# Designing a minibinder against a Senna tora B3 domain-containing protein

The target, a B3 domain-containing protein from Senna tora (possibly just one domain): MGEANAGRTEPLLLPWEMKRKIQDEMGGFEIKLLLEKQLFPTDLCSKHNRFSIPINKISKEFLREEEKKVLETRSGDGNKLGGIRVKIVDPCLREYDSLLEKWAITSPIYNLTHQWISVVQDNQFQCDDAVQLWSFRVPHDELCFALVVPLRSSDPSDCI

The starting minibinder: NREFTPEERAQIKEEIKNGLQYKYLEAMQDAGIKITPELFEEAEELFDRQAEEDLQEYIRENQ

Modelled complex:
């Protein structure tokens, strides 16, 4: 009997193919769901080429202290941002090289700022799409992200 | 009295604009108002103008 929908497990579980990619192919560990967000027009704009992760929406710690220090660093008086090189795994298990930056002047936001528009184009993301952002680590403790689209069921033809 | 380079000013302005846009979009989402890309594009000039004003204040406070 459907006792209550409160016991849903789908938002807390990776799709098994993504889990296999992360754990078996990449040696991933410390797999955490960080947030679910609806894509904004700013996330889809080719001129911005960035995915924004509002810090107040992140439910779990995912950064090492030294990484936090890099992200807080602005070199020189010019405020050049520090960044952490990361990999993104998209819903079709493609890997991209990106950069994690902290943009905090008006609102504290992490941004993924490299290759993001390729991720958008390759997955045909649209404004109404909701995505889950997961973090994980690979040897030697390198930070990675995975994107899951729980509402975009059964489109394997878009995974080329 | 260090001056910001053009590249540094552009980055700071983008950080400001990104934050302004996100606060707006989050507020609209919380209110259940759907913002289309077309409607958001109509607001772009407002965000750019506000970000330029905020950039000048940021420069003044950090020189």
């Amino acid at each position: 009997m459907g006792e209550a929908n409160a016991g849903r497990t789908e938002p807390l579980l990776l799709p098994w193919e993504m889990k296999r990619k992360i754990q078996d192919e990449m040696g991933g560990f410390e797999i955490k769901l960080l947030l679910e967000k609806q894509l904004f027009p700013t996330d889809l704009c080719s001129k911005h080429n960035r995915f924004s992760i509002p810090i107040n929406k992140i439910s779990k710690e995912f950064l090492r202290e030294e990484e936090k220090k890099v992200l807080e660093t602005r070199s020189g008086d010019g405020n050049k941002l520090g960044g952490i090189r990361v990999k993104i795994v998209d819903p079709c298990l493609r890997e991209y090289d990106s950069l994690l930056e902290k943009w905090a002047i008006t609102s504290p936001i992490y941004n993924l700022t490299h290759q993001w528009i390729s991720v958008v184009q390759d997955n045909q993301f649209q404004c109404d799409d909701a995505v889950q952002l997961w973090s994980f680590r690979v040897p030697h403790d390198e930070l990675c992200f995975a994107l899951v689209v729980p509402l975009r069921s059964s489109d394997p033809s878009d995974c080329i | 009295n260090r001056e910001f380079t053009p590249e540094e000013r552009a980055q700071i302005k983008e950080e400001i604009k990104n934050g302004l846009q996100y606060k707006y979009l989050e507020a609209m989402q919380d209110a259940g108002i759907k913002i289309t890309p077309e409607l958001f594009e109509e607001a772009e000039e407002l965000f750019d103008r506000q970000a330029e004003e905020d950039l000048q204040e940021y420069i003044r406070e950090n020189q």

All structures and binding outcomes here were computed, and none was measured in an assay.

## I16->V and E26->Q

In the binder's first helix, I16 rested against target I105 and E26 formed a salt bridge with target K57. The model suggested that substituting both left affinity lower than before. The variant had no reliable pose, so either the shorter side chain or the lost charge could have been responsible. The starting sequence remained the working design.

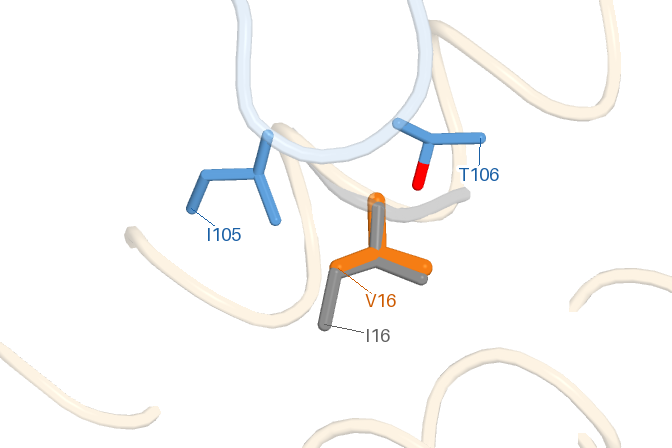
I16->V overlaid on the earlier pose near target I105 and T106, with the old side chain gray, the new one orange and target residues blue. Throughout, dashed lines are the polar contacts of just the one model drawn; the description keeps to bonds found in a majority of the models.

## Q29->R

Binder Q29, in the first helix, hydrogen-bonded to target Q38 and lay against target F40. With arginine in place, predicted binding was about the same as for the working design. R29 reached the backbone of target Q38 and L39 and paired with target D128, while binder R2 lost a hydrogen bond. The changes may have cancelled out, and Q29 stayed.

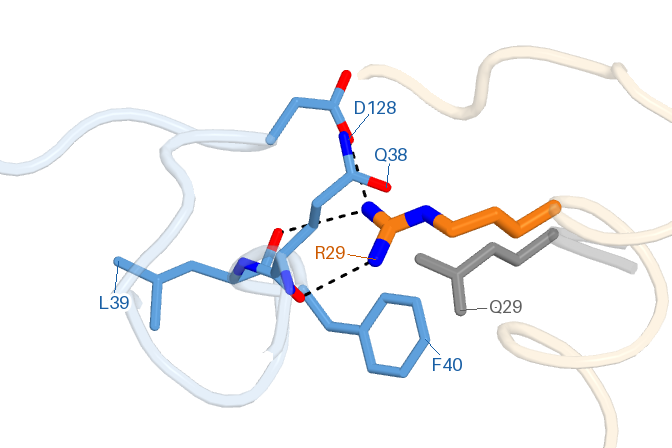
Q29->R with target Q38, L39, F40 and D128.

## R2->K

Binder R2, in the N-terminal loop, touched target D77 and hydrogen-bonded to its backbone. What lysine produced was essentially unaltered predicted binding. K2 made no lasting target contact, suggesting that this interaction was dispensable. The substitution was not adopted.

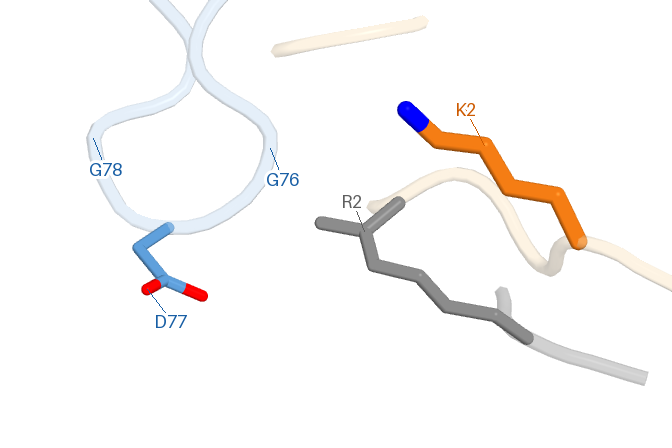
R2->K near target G76, D77 and G78.

## E14->V, L20->W and K34->R

Binder E14 paired with target R50 and touched W103, L20 met target T106, and loop residue K34 paired with target D128. After these substitutions, the binder was predicted to hold on more loosely than the working design. Its placement was uncertain. Losing the E14 salt bridge was one plausible cause, but nothing isolated it, and all three were dropped.

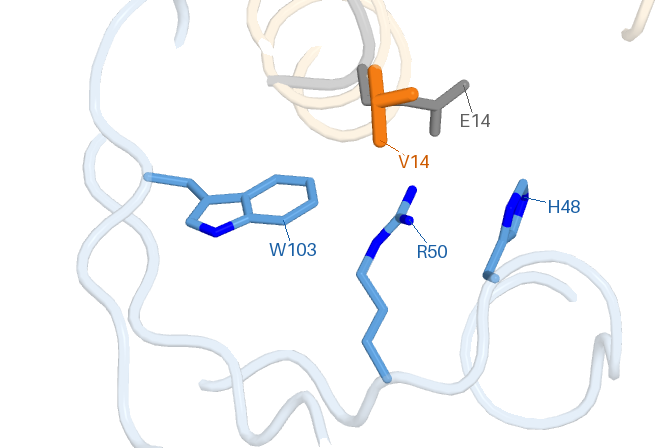
E14->V overlaid on the earlier pose beside target H48, R50 and W103.

## I16->Q

This variant changed only binder I16, the neighbor of target I105. It came out with a large predicted affinity loss and was discarded. No dependable pose emerged, but a polar amide would presumably be a poor partner for that hydrophobic side chain.

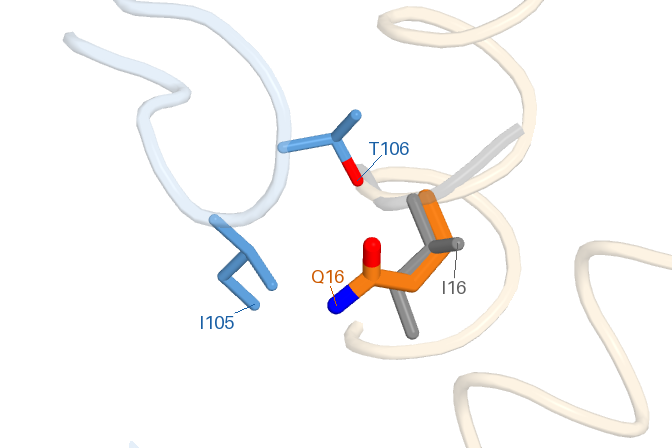
I16->Q overlaid on the earlier pose beside target I105 and T106.

## R2->K, K34->S and Y58->W

Binder R2 contacted target D77 and K34 paired with target D128. Y58, in the second helix, hydrogen-bonded to target N79 and touched I105. The model suggested that the combination lowered affinity, so it was rejected. There was no trustworthy pose, but since R2->K alone had been neutral, suspicion fell on the lost K34 charge or the bulkier W58.

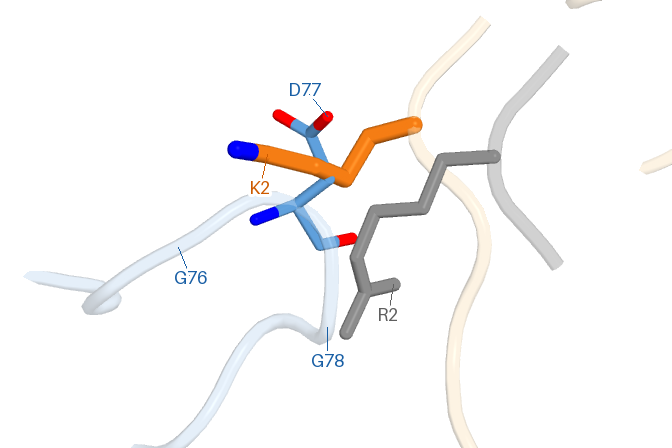
R2->K overlaid on the earlier pose near target G76, D77 and G78.

## E26->A

Binder E26 lay along target K57 and paired with its charge. With alanine in place, predicted binding was far weaker, and E26 stayed. The model could not settle on a pose. Both variants that neutralized this position had fared worse, consistent with the salt bridge mattering.

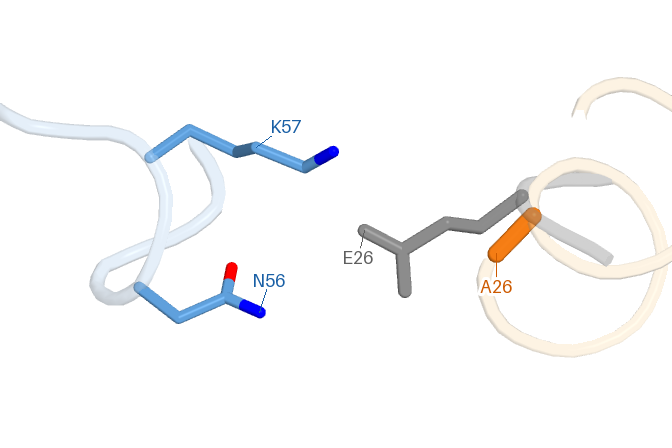
E26->A overlaid on the earlier pose near target N56 and K57.

## P37->F

Binder P37, in the second helix, had no consistent contact with the target. What phenylalanine produced was tighter predicted binding. F37 settled against target P41, L44 and C127, and binder I35 gained contacts with target F40 and P41. The ring probably covered a hydrophobic patch beyond proline's reach. This became the working design.

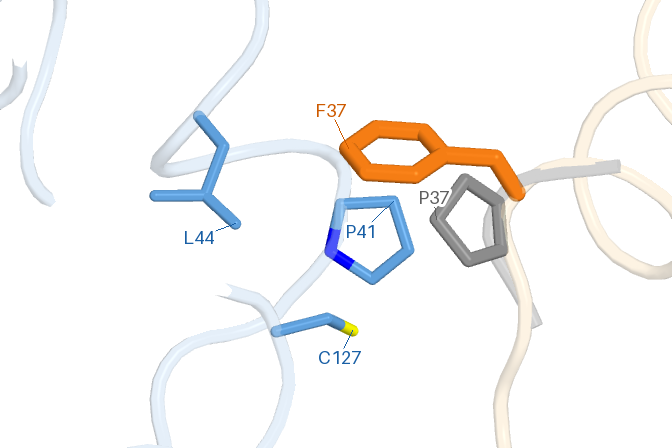
P37->F with target P41, L44 and C127.

## Q11->E and F37->H

Binder Q11, in the first helix, only grazed target L81 and W103, whereas F37 sat on target P41, L44 and C127. After both substitutions, the modelled hold was much looser than the working design's. No reliable pose resulted. Either could have put unwelcome polarity beside hydrophobic residues, and neither was kept.

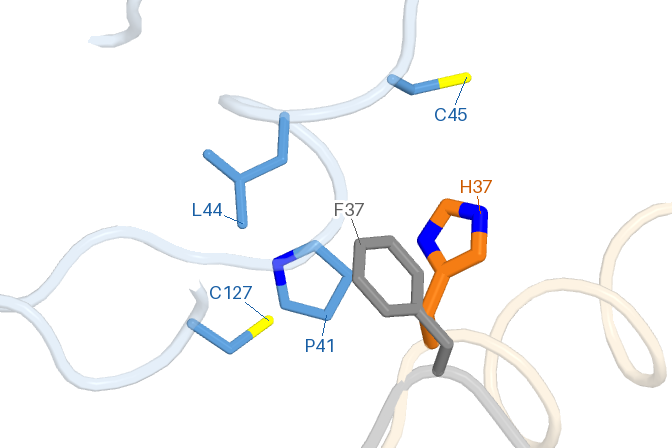
F37->H near target P41, L44, C45 and C127.

## I16->F

Binder I16 touched target I105, and its backbone now hydrogen-bonded to target T106. The phenylalanine variant showed a large predicted affinity loss and was dropped. Again the pose was unresolved. Taken with the valine and glutamine variants, this suggested that the site needed isoleucine's size and shape as well as its hydrophobicity.

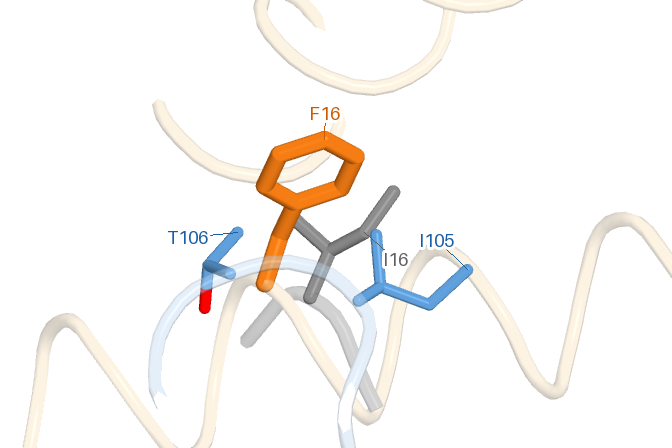
I16->F beside target I105 and T106.

## L25->F and I35->P

Binder L25, in the first helix, and I35, in the following loop, both leaned on target F40 and P41. The model suggested that the pair of substitutions left affinity higher than before. Both new residues kept those contacts, F25 added target T42, and the binder's own F40 reached target C45 and H48. A broader ring or a stiffer loop may have helped, though their effects were not separated. Both entered the working design.

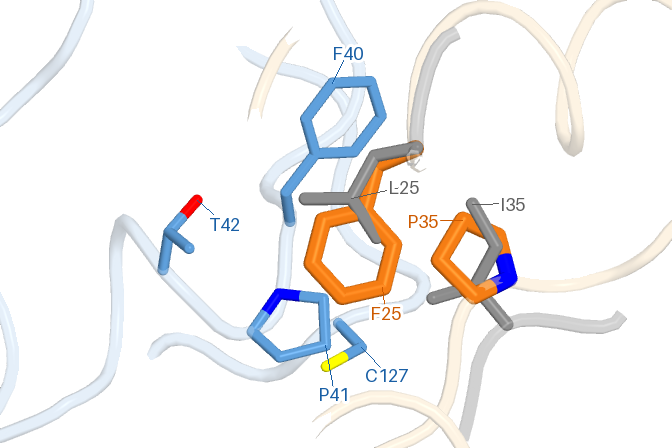
L25->F and I35->P with target F40, P41, T42 and C127.

## F25->E

Binder F25 covered target F40, P41 and T42. With glutamate in place, predicted binding was far weaker than for the working design. E25 hydrogen-bonded to target T42 but lost P41, and binder F40 lost target C45 and H48. The hydrogen bonds apparently could not pay for placing a charge on a largely nonpolar surface, so F25 stayed.

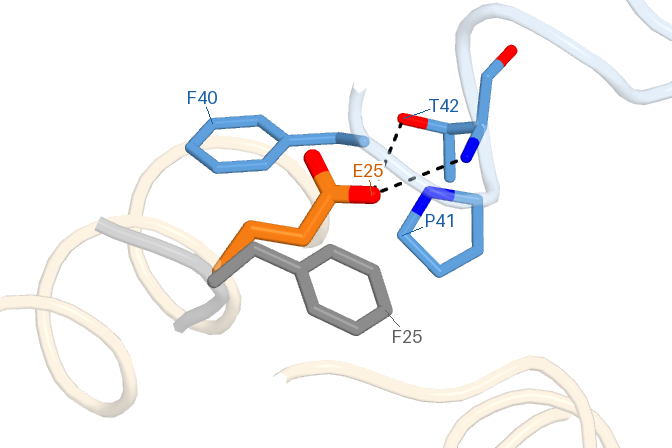
F25->E with target F40, P41 and T42.

## F37->H

Here binder F37, seated on target P41, L44 and C127, was changed alone. What histidine produced was much weaker predicted binding. H37 merely brushed P41 and C127, and contacts along the binder's first helix rearranged. The smaller, more polar ring seemed unable to cover the patch, and F37 was retained.

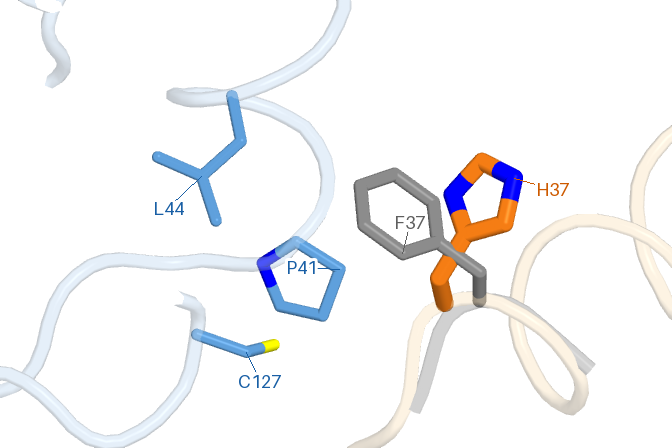
F37->H with target P41, L44 and C127.

## E8->R, K23->M and F37->L

In the first helix, binder E8 touched target G78 and N79, and K23 skimmed target T106 and S107. F37 occupied its hydrophobic patch. After these substitutions, the binder was expected to hold on far more loosely. R8 sat near the like-charged target R74, which lost its salt bridge to binder E15. M23 hardly met the target, and L37 kept only P41. Repulsion and reduced packing were both plausible causes, and the variant was discarded.

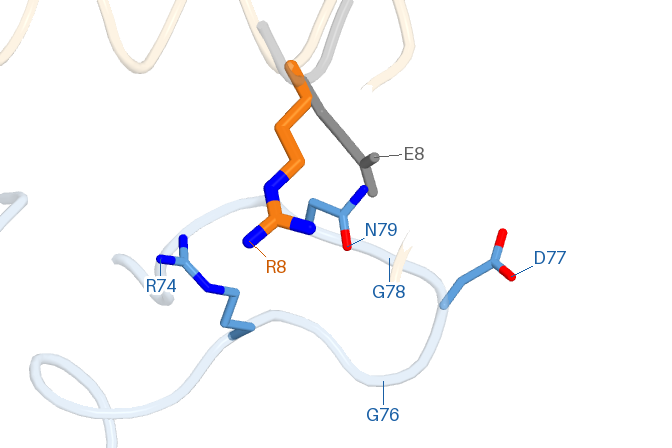
E8->R near target R74, D77, G78 and N79.

## Q21->E

Binder Q21, midway along the first helix, rested on target T42. The glutamate variant gave a predicted affinity gain. E21 kept that contact, hydrogen-bonded to target H48 and formed a salt bridge with target R50. Binder N18 shifted its hydrogen bonding from R50 to target S52 and N111. A negative charge probably suited this basic spot, and E21 joined the working design.

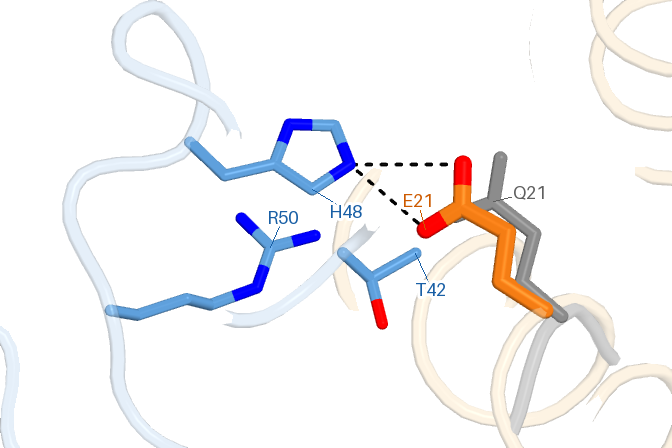
Q21->E with target T42, H48 and R50.

## L20->I, K23->E and A51->S

Binder L20 only grazed target T106, K23 skimmed target T106 and S107, and A51, in the second helix, made no steady contact. The model suggested that together the substitutions raised affinity. E23 hydrogen-bonded to target S107 and binder E21 gained packing against target H48, while I20 stayed marginal and S51 stayed clear. The new hydrogen bond may have contributed, but no substitution was tested alone. All three were kept.

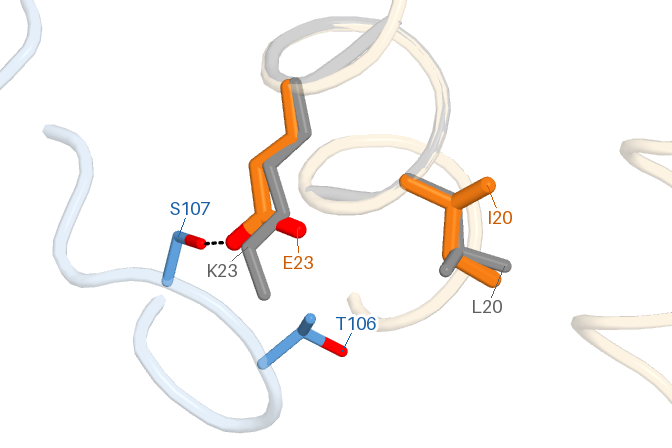
L20->I and K23->E with target T106 and S107.

## The final design

That variant was the best overall: NREFTPEERAQIKEEIKNGIEYEYFEAMQDAGIKPTFELFEEAEELFDRQSEEDLQEYIRENQ

It carried L20->I, Q21->E, K23->E, L25->F, I35->P, P37->F and A51->S. Its predicted binding was far better than the starting design's, and its interface was modelled with confidence.

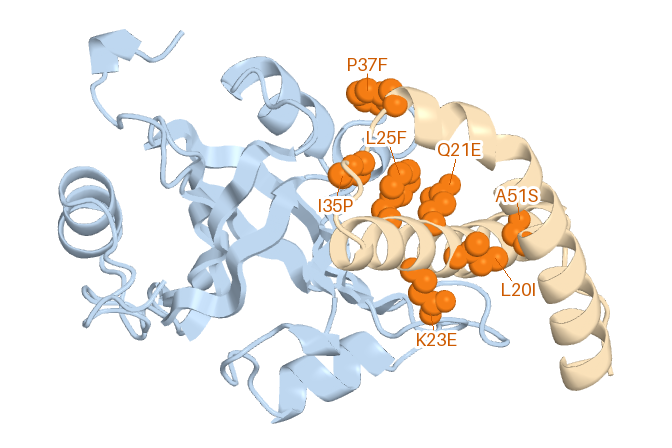
The final complex, with the target pale blue, the binder pale orange and side chains that differ from the start as orange spheres.

## What this target wants from a binder

The predictions favored hydrophobic coverage of target F40, P41, L44 and C127, supplied by phenylalanines at binder positions 25 and 37, with Y22, P35 and binder F40 alongside. Against target I105, they favored isoleucine at binder position 16.

They also favored acidic binder residues facing the target's basic ones. The evidence was clearest for E21 with target R50 and E26 with target K57, while binder E14 and E15 paired with R50 and R74 but were never changed alone.

The substitutions to avoid, by these predictions, were polar ones at binder positions 16, 25 and 37, a bulky ring at 16, loss of the charge at 26 and possibly a positive charge near target R74. Extra polar contacts alone did not ensure better predicted binding, as Q29->R and F25->E showed.